A two-helix minibinder for a PF08786 domain protein

A binder for this site on a PF08786 domain protein from Actinomycetaceae must suit two kinds of surface at once. The target's strands present mostly nonpolar side chains, while the adjoining helical region mixes proline and phenylalanine with aspartates, whose charge is costly to bury without a partner. All structures and binding changes described here are computed from modelled interfaces, and none is measured.

The target sequence is: MTFSYQAPDRWSPLPEEVFAAIAPTDSQEGTRVLGGVAGPVDATHSFAATILTVASTIPDDQDDAVVLADSARLIRDTIGGFIMLEDMAWPATPSGAYLRTGIYIEGTVPITMCQWAWVHRAQGGQRFLITATATSTTDQFPFVADDIVQIIPTIEVAL

The starting binder, which is the initial lead, is: NDDEVEFGETRAERRRISTALMARMLARAIELLEEQLASGDPDQDFIELLIAFIAWLADAVERRN

Modelled complex:
């Protein structure tokens, strides 16, 4: 399995040992963190933005549209107090993606989340749901939004 | 050559896309706030989060225009 991305120099790869601390619950069978990247922490913002990319196997009997819709509902079920702002078809790369945006509070810190979700078809017809989830403190989001928009279309998955 | 369409496309185009994204998020947040304020059973925690989000993003979108 291959995973790659291109990020501005001020972004750094997240080491694998931290994935469990920042990933969604590990109760999901067939779910695997492919990789992550973190933006810079500057003097005015205490948390780095992150983009975390996750792959989940899709049951053969589930339609792509159902999988994508259930994925959007899972965000609300996993993150307490999550406010979904939008779940919209994404008109650019990744092709066929849906963008979910929302906000929540982690501890005392407002968080803005943008998640791109799409179906990847591997050799042999196995399907995977790919989610690329960008999180940022709400106050940092306007300063990293351009970087996020730059990184997302560069994500490549070869499963 | 469409496989060479440089989505290393300009910083200006990336900024346009991200600004549009923030503007959509802002518009949706305002709509949800209005729904909460009109509700017979408003959720105060949602209202406070929406107000804070709107204040931050409105300022950011205005600065980009």
């Amino acid at each position: 399995m291959t995973f790659s991305y291109q990020a501005p120099d001020r972004w750094s790869p997240l080491p694998e040992e931290v994935f469990a601390a920042i990933a969604p619950t590990d109760s999901q069978e067939g779910t695997r963190v492919l990789g992550g990247v973190a933006g810079p922490v500057d003097a005015t913002h205490s948390f780095a933005a992150t983009i975390l990319t996750v792959a989940s196997t899709i049951p053969d009997d589930q339609d792509d549209a159902v999988v994508l819709a259930d994925s959007a509902r899972l965000i609300r079920d996993t993150i307490g107090g999550f406010i979904m702002l939008e779940d919209m078809a994404w008109p650019a790369t990744p092709s066929g993606a849906y963008l979910r945006t929302g906000i929540y509070i982690e501890g005392t810190v407002p968080i803005t989340m943008c998640q791109w979700a799409w179906v990847h078809r591997a050799q042999g017809g196995q399907r995977f749901l790919i989610t690329a989830t960008a999180t940022s403190t709400t106050d940092q989001f306007p300063f990293v939004a351009d970087d996020i928009v730059q990184i997302i279309p560069t994500i490549e998955v070869a499963l | 050559n469409d496989d060479e369409v440089e989505f290393g496309e300009t910083r200006a185009e990336r900024r346009r896309i991200s600004t549009a994204l923030m503007a959509r998020m802002l518009a949706r947040a305002i709509e949800l706030l209005e729904e909460q304020l009109a509700s017979g059973d408003p959720d105060q925690d949602f209202i406070e989060l929406l107000i804070a989000f709107i204040a931050w993003l409105a300022d950011a979108v205005e600065r980009r225009n």

The binder has 65 residues, so every higher number belongs to the target, and lower numbers are the binder's unless stated otherwise.

The first variant changes M to Y at position 22, M to T at position 25 and L to I at position 32, all in helix 1. M22 rests on target F141 and P142, M25 reaches L85, T101, C114 and F141, and L32 grazes I83 through L85. The result is a large predicted loss. Y22 adds A145 and I32 settles on L85, but T25 hardly reaches the target, suggesting that a small polar residue underfills this spot.

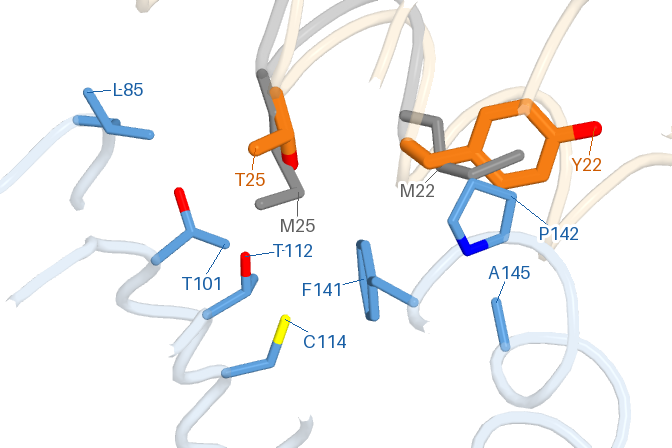
M to T at position 25 and M to Y at position 22 near L85, T101 and F141, with old side chains gray, new ones orange and target residues blue. Each close-up shows one of several predicted models, with close polar atoms joined by dashes; the description keeps to bonds found in a majority of the models.

Again from the start, the next variant changes M to I at positions 22 and 25, and L to Q at position 49, where helix 2 lies against target I83 and I103 through I105. It ranks higher and becomes the current lead. I22 adds A145, I25 keeps T101 and F141, binder L21 gains F141, and Q49 makes only light contact. The more rigid isoleucines may fit well around F141, though no single substitution can take the credit.

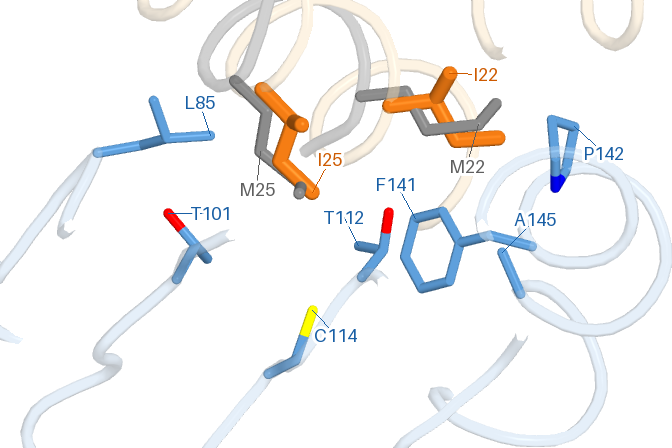
M to I at positions 22 and 25, beside target T101, F141, P142 and A145.

In helix 1, R to K at position 15 alters a salt bridge partner of target D146. Computed binding goes down. Lysine keeps the charge but only brushes D146, so arginine's reach and broad guanidinium group probably matter.

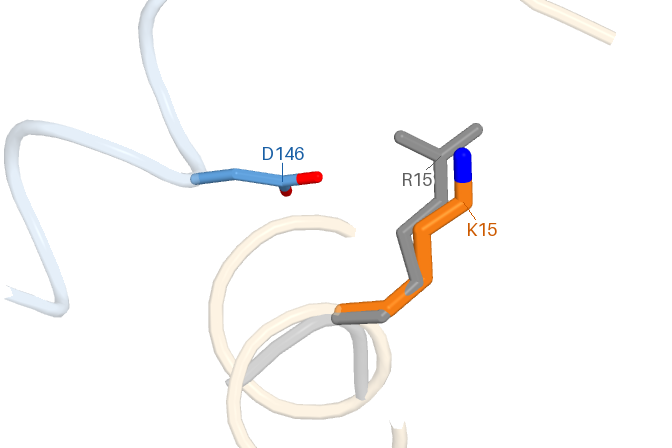
R to K at position 15, beside target D146.

Another variant combines N to W at position 1, S to N at position 18 and R to Y at position 64. Loop residue N1 has no stable partner, while S18 hydrogen bonds to target D146 and R64 engages both D146 and the P142 backbone. It ranks far lower, and no reliable bound arrangement emerges. Disturbing both approaches to D146 is a plausible cause.

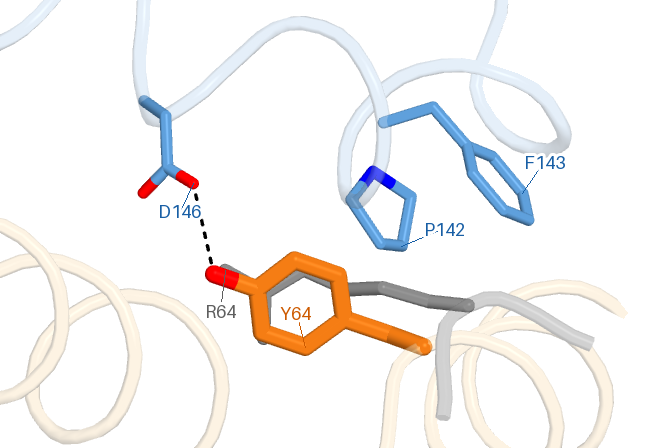
R to Y at position 64, with target P142, F143 and D146.

E to I at position 6, a loop site with no lasting contact, is paired with F to K at position 53, where helix 2 covers target I103 and T138. The predicted loss is large, and the binder's placement becomes uncertain. Putting a charge against nonpolar I103 is the likelier culprit, although the substitutions are not separated.

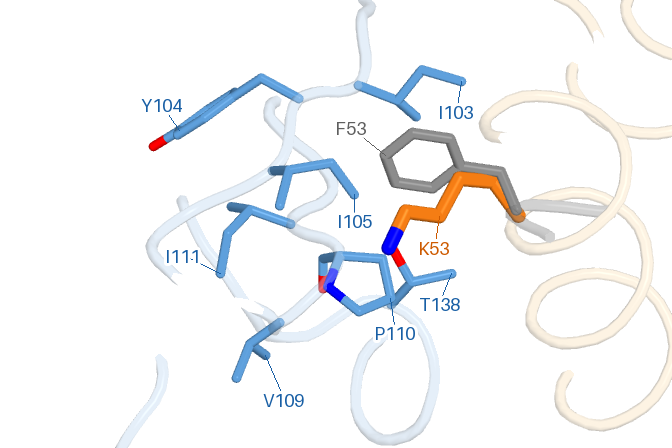
F to K at position 53, laid onto the earlier design's pose near target I103 and T138.

R to V at position 28 replaces a helix 1 residue that lies along target L85 and E86 and hydrogen bonds to the L85 backbone. Computed binding drops sharply, with no dependable model of the complex. Valine's short side chain cannot donate that bond, which may help align the helix with the strand.

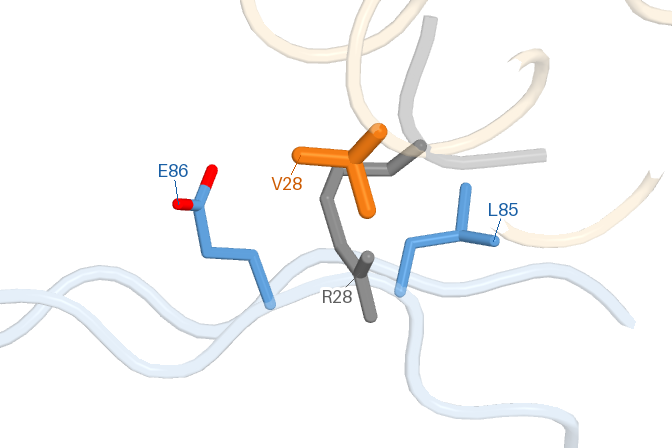
R to V at position 28, with target L85 and E86.

Next come E to F at position 9, a loop residue grazing target V149, and A to L at position 60, where helix 2 meets D139 and P142. The variant comes out far behind and cannot be placed with confidence. Leucine may be too large for alanine's space, though the loop substitution could contribute.

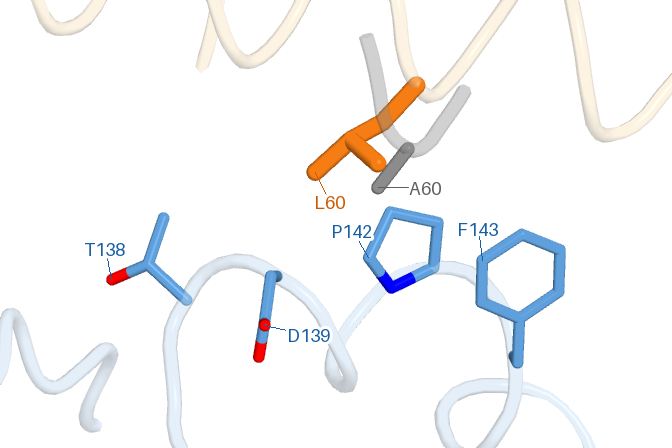
A to L at position 60, near target D139 and P142.

N to W at position 1 returns alongside L to F at position 21 and L to M at position 32. N1 is free of the target, L21 touches F141, and L32 skims I83 through L85. This ranks far lower. W1 stays free, M32 contacts L85, and F21 spreads across L99, T101, C114, W116 and F141. The added contacts do not explain the loss.

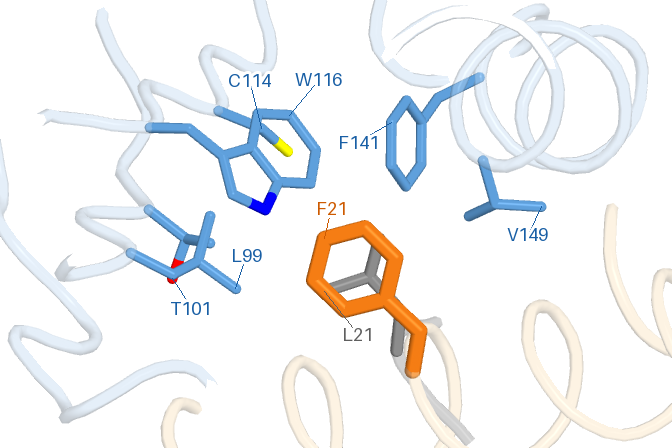
L to F at position 21, among target L99, C114, W116 and F141.

At the end of helix 2, R to D at position 63 and R to K at position 64 replace arginines that lean on target F143, with R64 also bridging to D146. A large predicted loss follows. D63 nearly loses contact, and K64 keeps the P142 backbone bond without the salt bridge. Reduced positive charge probably suits this acidic region poorly.

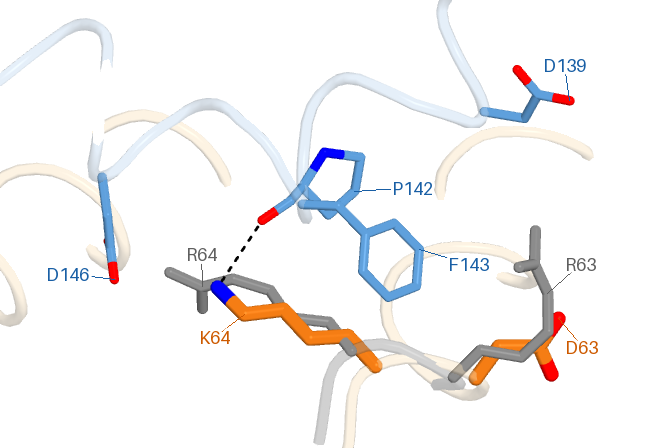
R to D at position 63 and R to K at position 64, near target D139, F143 and D146.

F to K at position 46 exchanges a helix 2 ring that sits on target I83. The variant comes out ahead and is now the current lead. K46 still contacts I83, and binder L32 closes onto L85. Lysine's hydrocarbon stem may provide enough packing while its charged tip faces water.

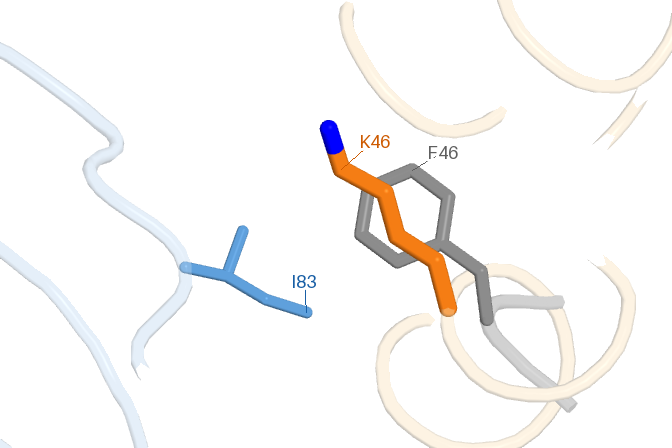
F to K at position 46, beside target I83.

I to M at position 25 restores the starting residue where isoleucine touches target T101 and F141. Computed binding is essentially unchanged, and the lead keeps isoleucine. Methionine regains L85 and C114, but binder L21 loses F141 and I22 loses A145, so the packing changes may cancel.

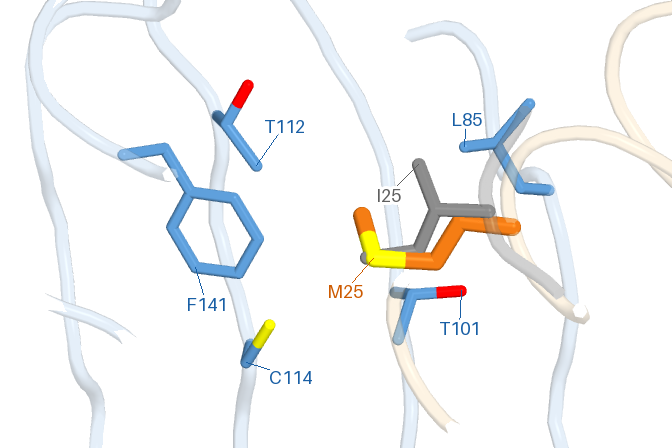
I to M at position 25, with target L85, T101, C114 and F141.

The following variant makes L to F at position 21, K to I at position 46 and L to E at position 57. L21 contacts target F141, K46 contacts I83, and L57, in helix 2, contacts T138 and P142. It ranks far lower. F21 adds L99 and C114 and I46 retains I83, but E57 loses T138 and other helix 2 contacts fall away. A partly buried carboxylate or crowding by F21 could be responsible.

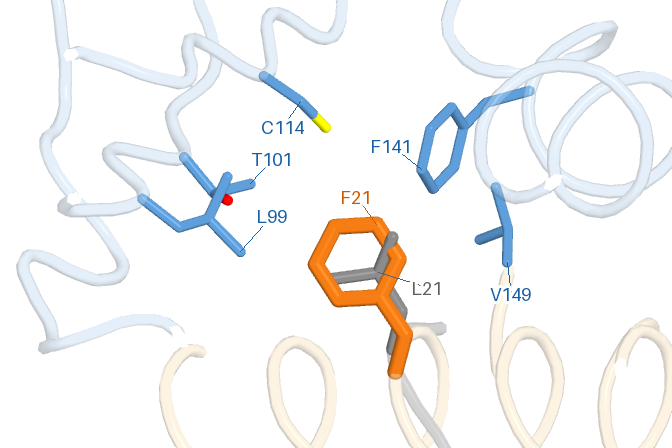
L to F at position 21, near target L99, C114 and F141.

R to L at position 15, L to M at position 50 and F to L at position 53 replace, respectively, partners of target D146, of I83, and of I103 and T138. Computed binding falls steeply. Although M50 adds I103, L15 cannot form the salt bridge and L53 no longer reaches T138. Both losses plausibly contribute.

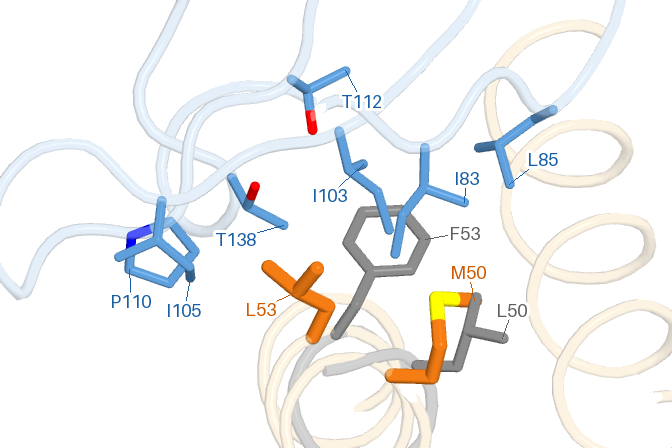
F to L at position 53 and L to M at position 50, with target I83, I103 and T138.

R to A at position 24, L to F at position 57 and R to A at position 64 arrive together. The arginines pair with target E86 and D146, respectively, and L57 touches T138 and P142. The variant ranks about level, leaving the lead unchanged. Both salt bridges and the P142 backbone bond disappear, while F57 gains F141. That extra nonpolar packing may offset the missing polar interactions.

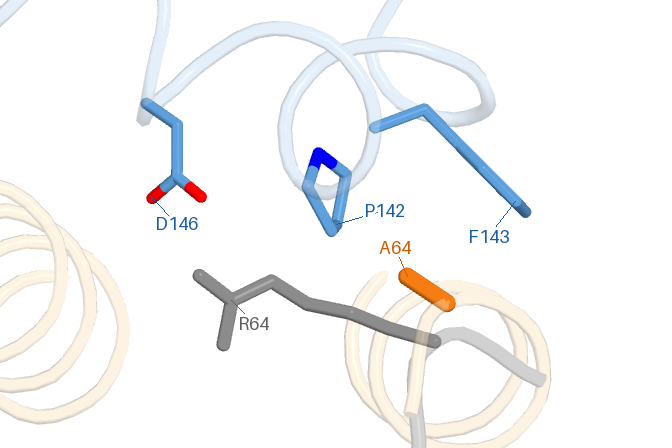
R to A at position 64, with target P142, F143 and D146.

In helix 1, A to G at position 29 and L to I at position 32 change residues that respectively graze and rest on target L85. The pair brings a predicted gain and is carried into the current lead. Both contacts look much as before, so they offer no clear explanation.

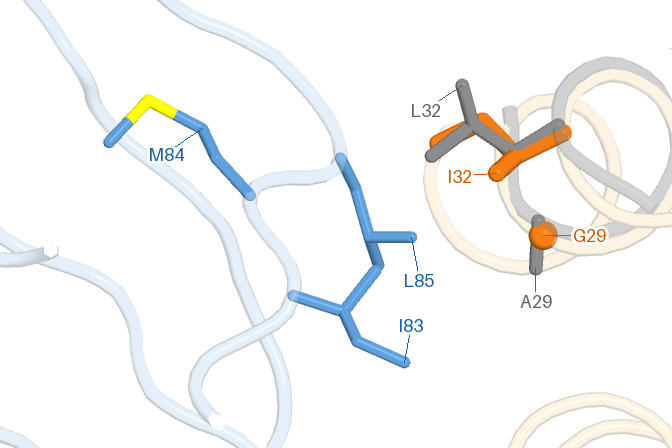
A to G at position 29 and L to I at position 32, beside target I83, M84 and L85.

K to G at position 46 and L to I at position 50 alter neighbours of target I83, while R to K at position 64 alters a partner of D146. The variant comes out far behind. I50 holds on to I83, G46 scarcely reaches it, and K64 lacks the salt bridge. These lost contacts may be compounded by glycine loosening helix 2.

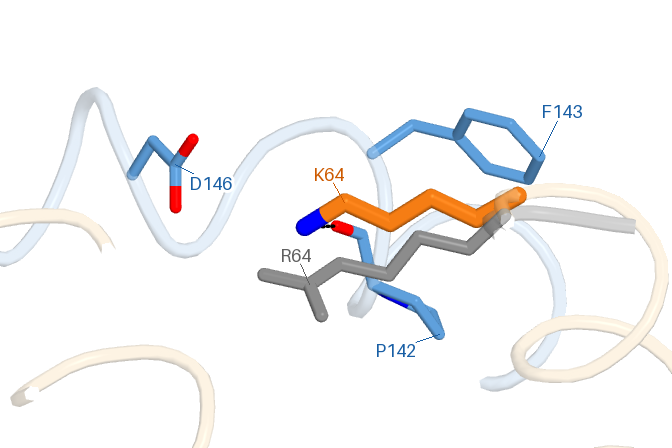
R to K at position 64, near target P142, F143 and D146.

R to F at position 64, made alone, replaces the arginine bonded to target D146 and the P142 backbone. It ranks lower. The ring still lies against P142 and F143, but both bonds vanish, as does binder R63's salt bridge to D139. Packing at this position apparently cannot replace them.

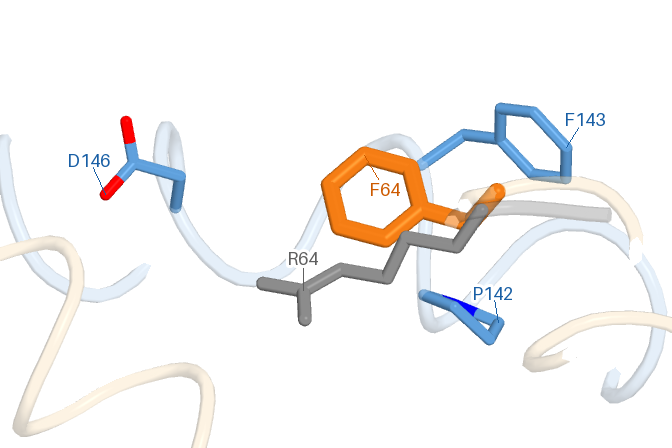
R to F at position 64, beside target P142, F143 and D146.

A to Y at position 60 accompanies R to H at position 63. A60 sits against target D139 and P142, while R63 pairs with D139 and touches F143. The predicted loss is large. Y60 trades D139 for F143, and H63 has no lasting contact. The bulky tyrosine may push the helix away, adding to the cost of the lost salt bridge.

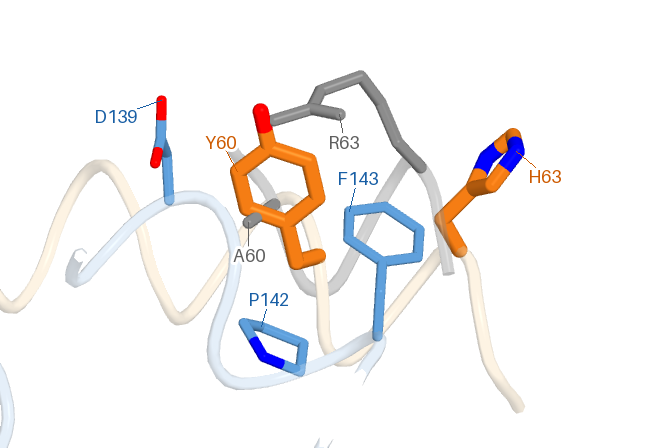
A to Y at position 60 and R to H at position 63, with target D139, P142 and F143.

I to Q at position 25 and Q to Y at position 49 change the residues touching target T101 and F141, and I83 and I105, respectively. Computed binding goes down. Y49 adds I103 and Y104, including a backbone hydrogen bond to Y104, but Q25 trades T101 for L85 and nearby helix 1 residues lose contacts. A polar amide in the nonpolar centre may cost more than the tyrosine earns.

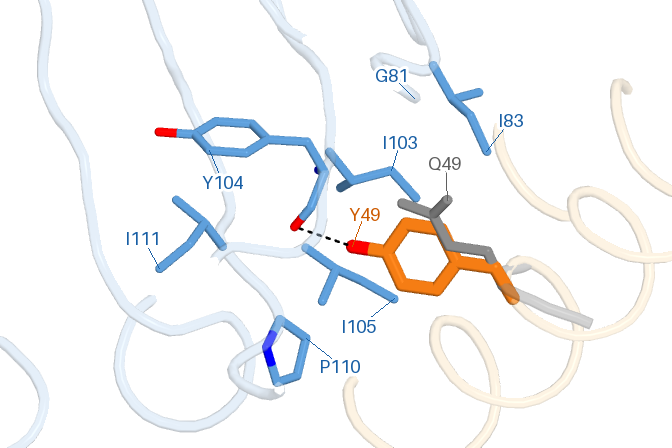
Q to Y at position 49, near target I83, I103, Y104 and I105.

The best design carries I22, I25, G29, I32, K46 and Q49, and it ranks far higher than the start, with a confidently predicted interface. Its sequence is: NDDEVEFGETRAERRRISTALIARILARGIEILEEQLASGDPDQDKIEQLIAFIAWLADAVERRN

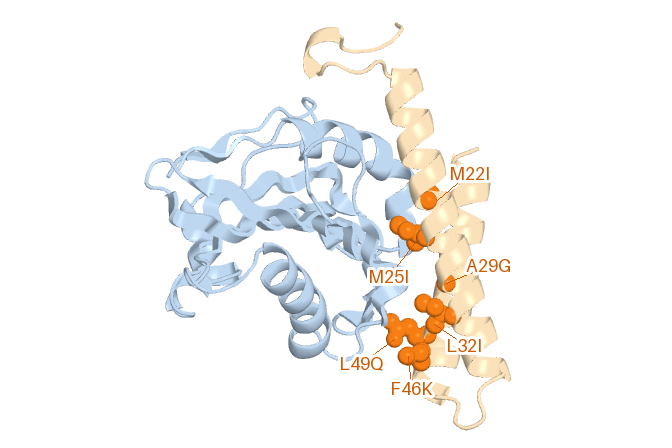
The final complex, with the target pale blue, the binder pale orange and side chains that differ from the start as orange spheres.

The predictions favor a nonpolar centre bordered by well-placed polar groups. Around target F141, that means leucine at binder position 21, isoleucine at 22, and isoleucine or methionine at 25, with F53 spanning target I103 and T138. At the borders, they favor R28 for the L85 backbone, R15 and S18 for D146, and R63 and R64 beside the aspartates, although R64 can be spared in one combination that includes F57. G29 and I32 do well as a pair, and polar K46 and Q49 are accepted beside target I83.

The clearest things to avoid are shortening R15 or R28 and exchanging R64 alone for a ring. With less certainty, because the evidence comes from combined substitutions, the predictions also disfavor extra bulk at positions 21 and 60, polar residues at 25, and charges at 53 and 57.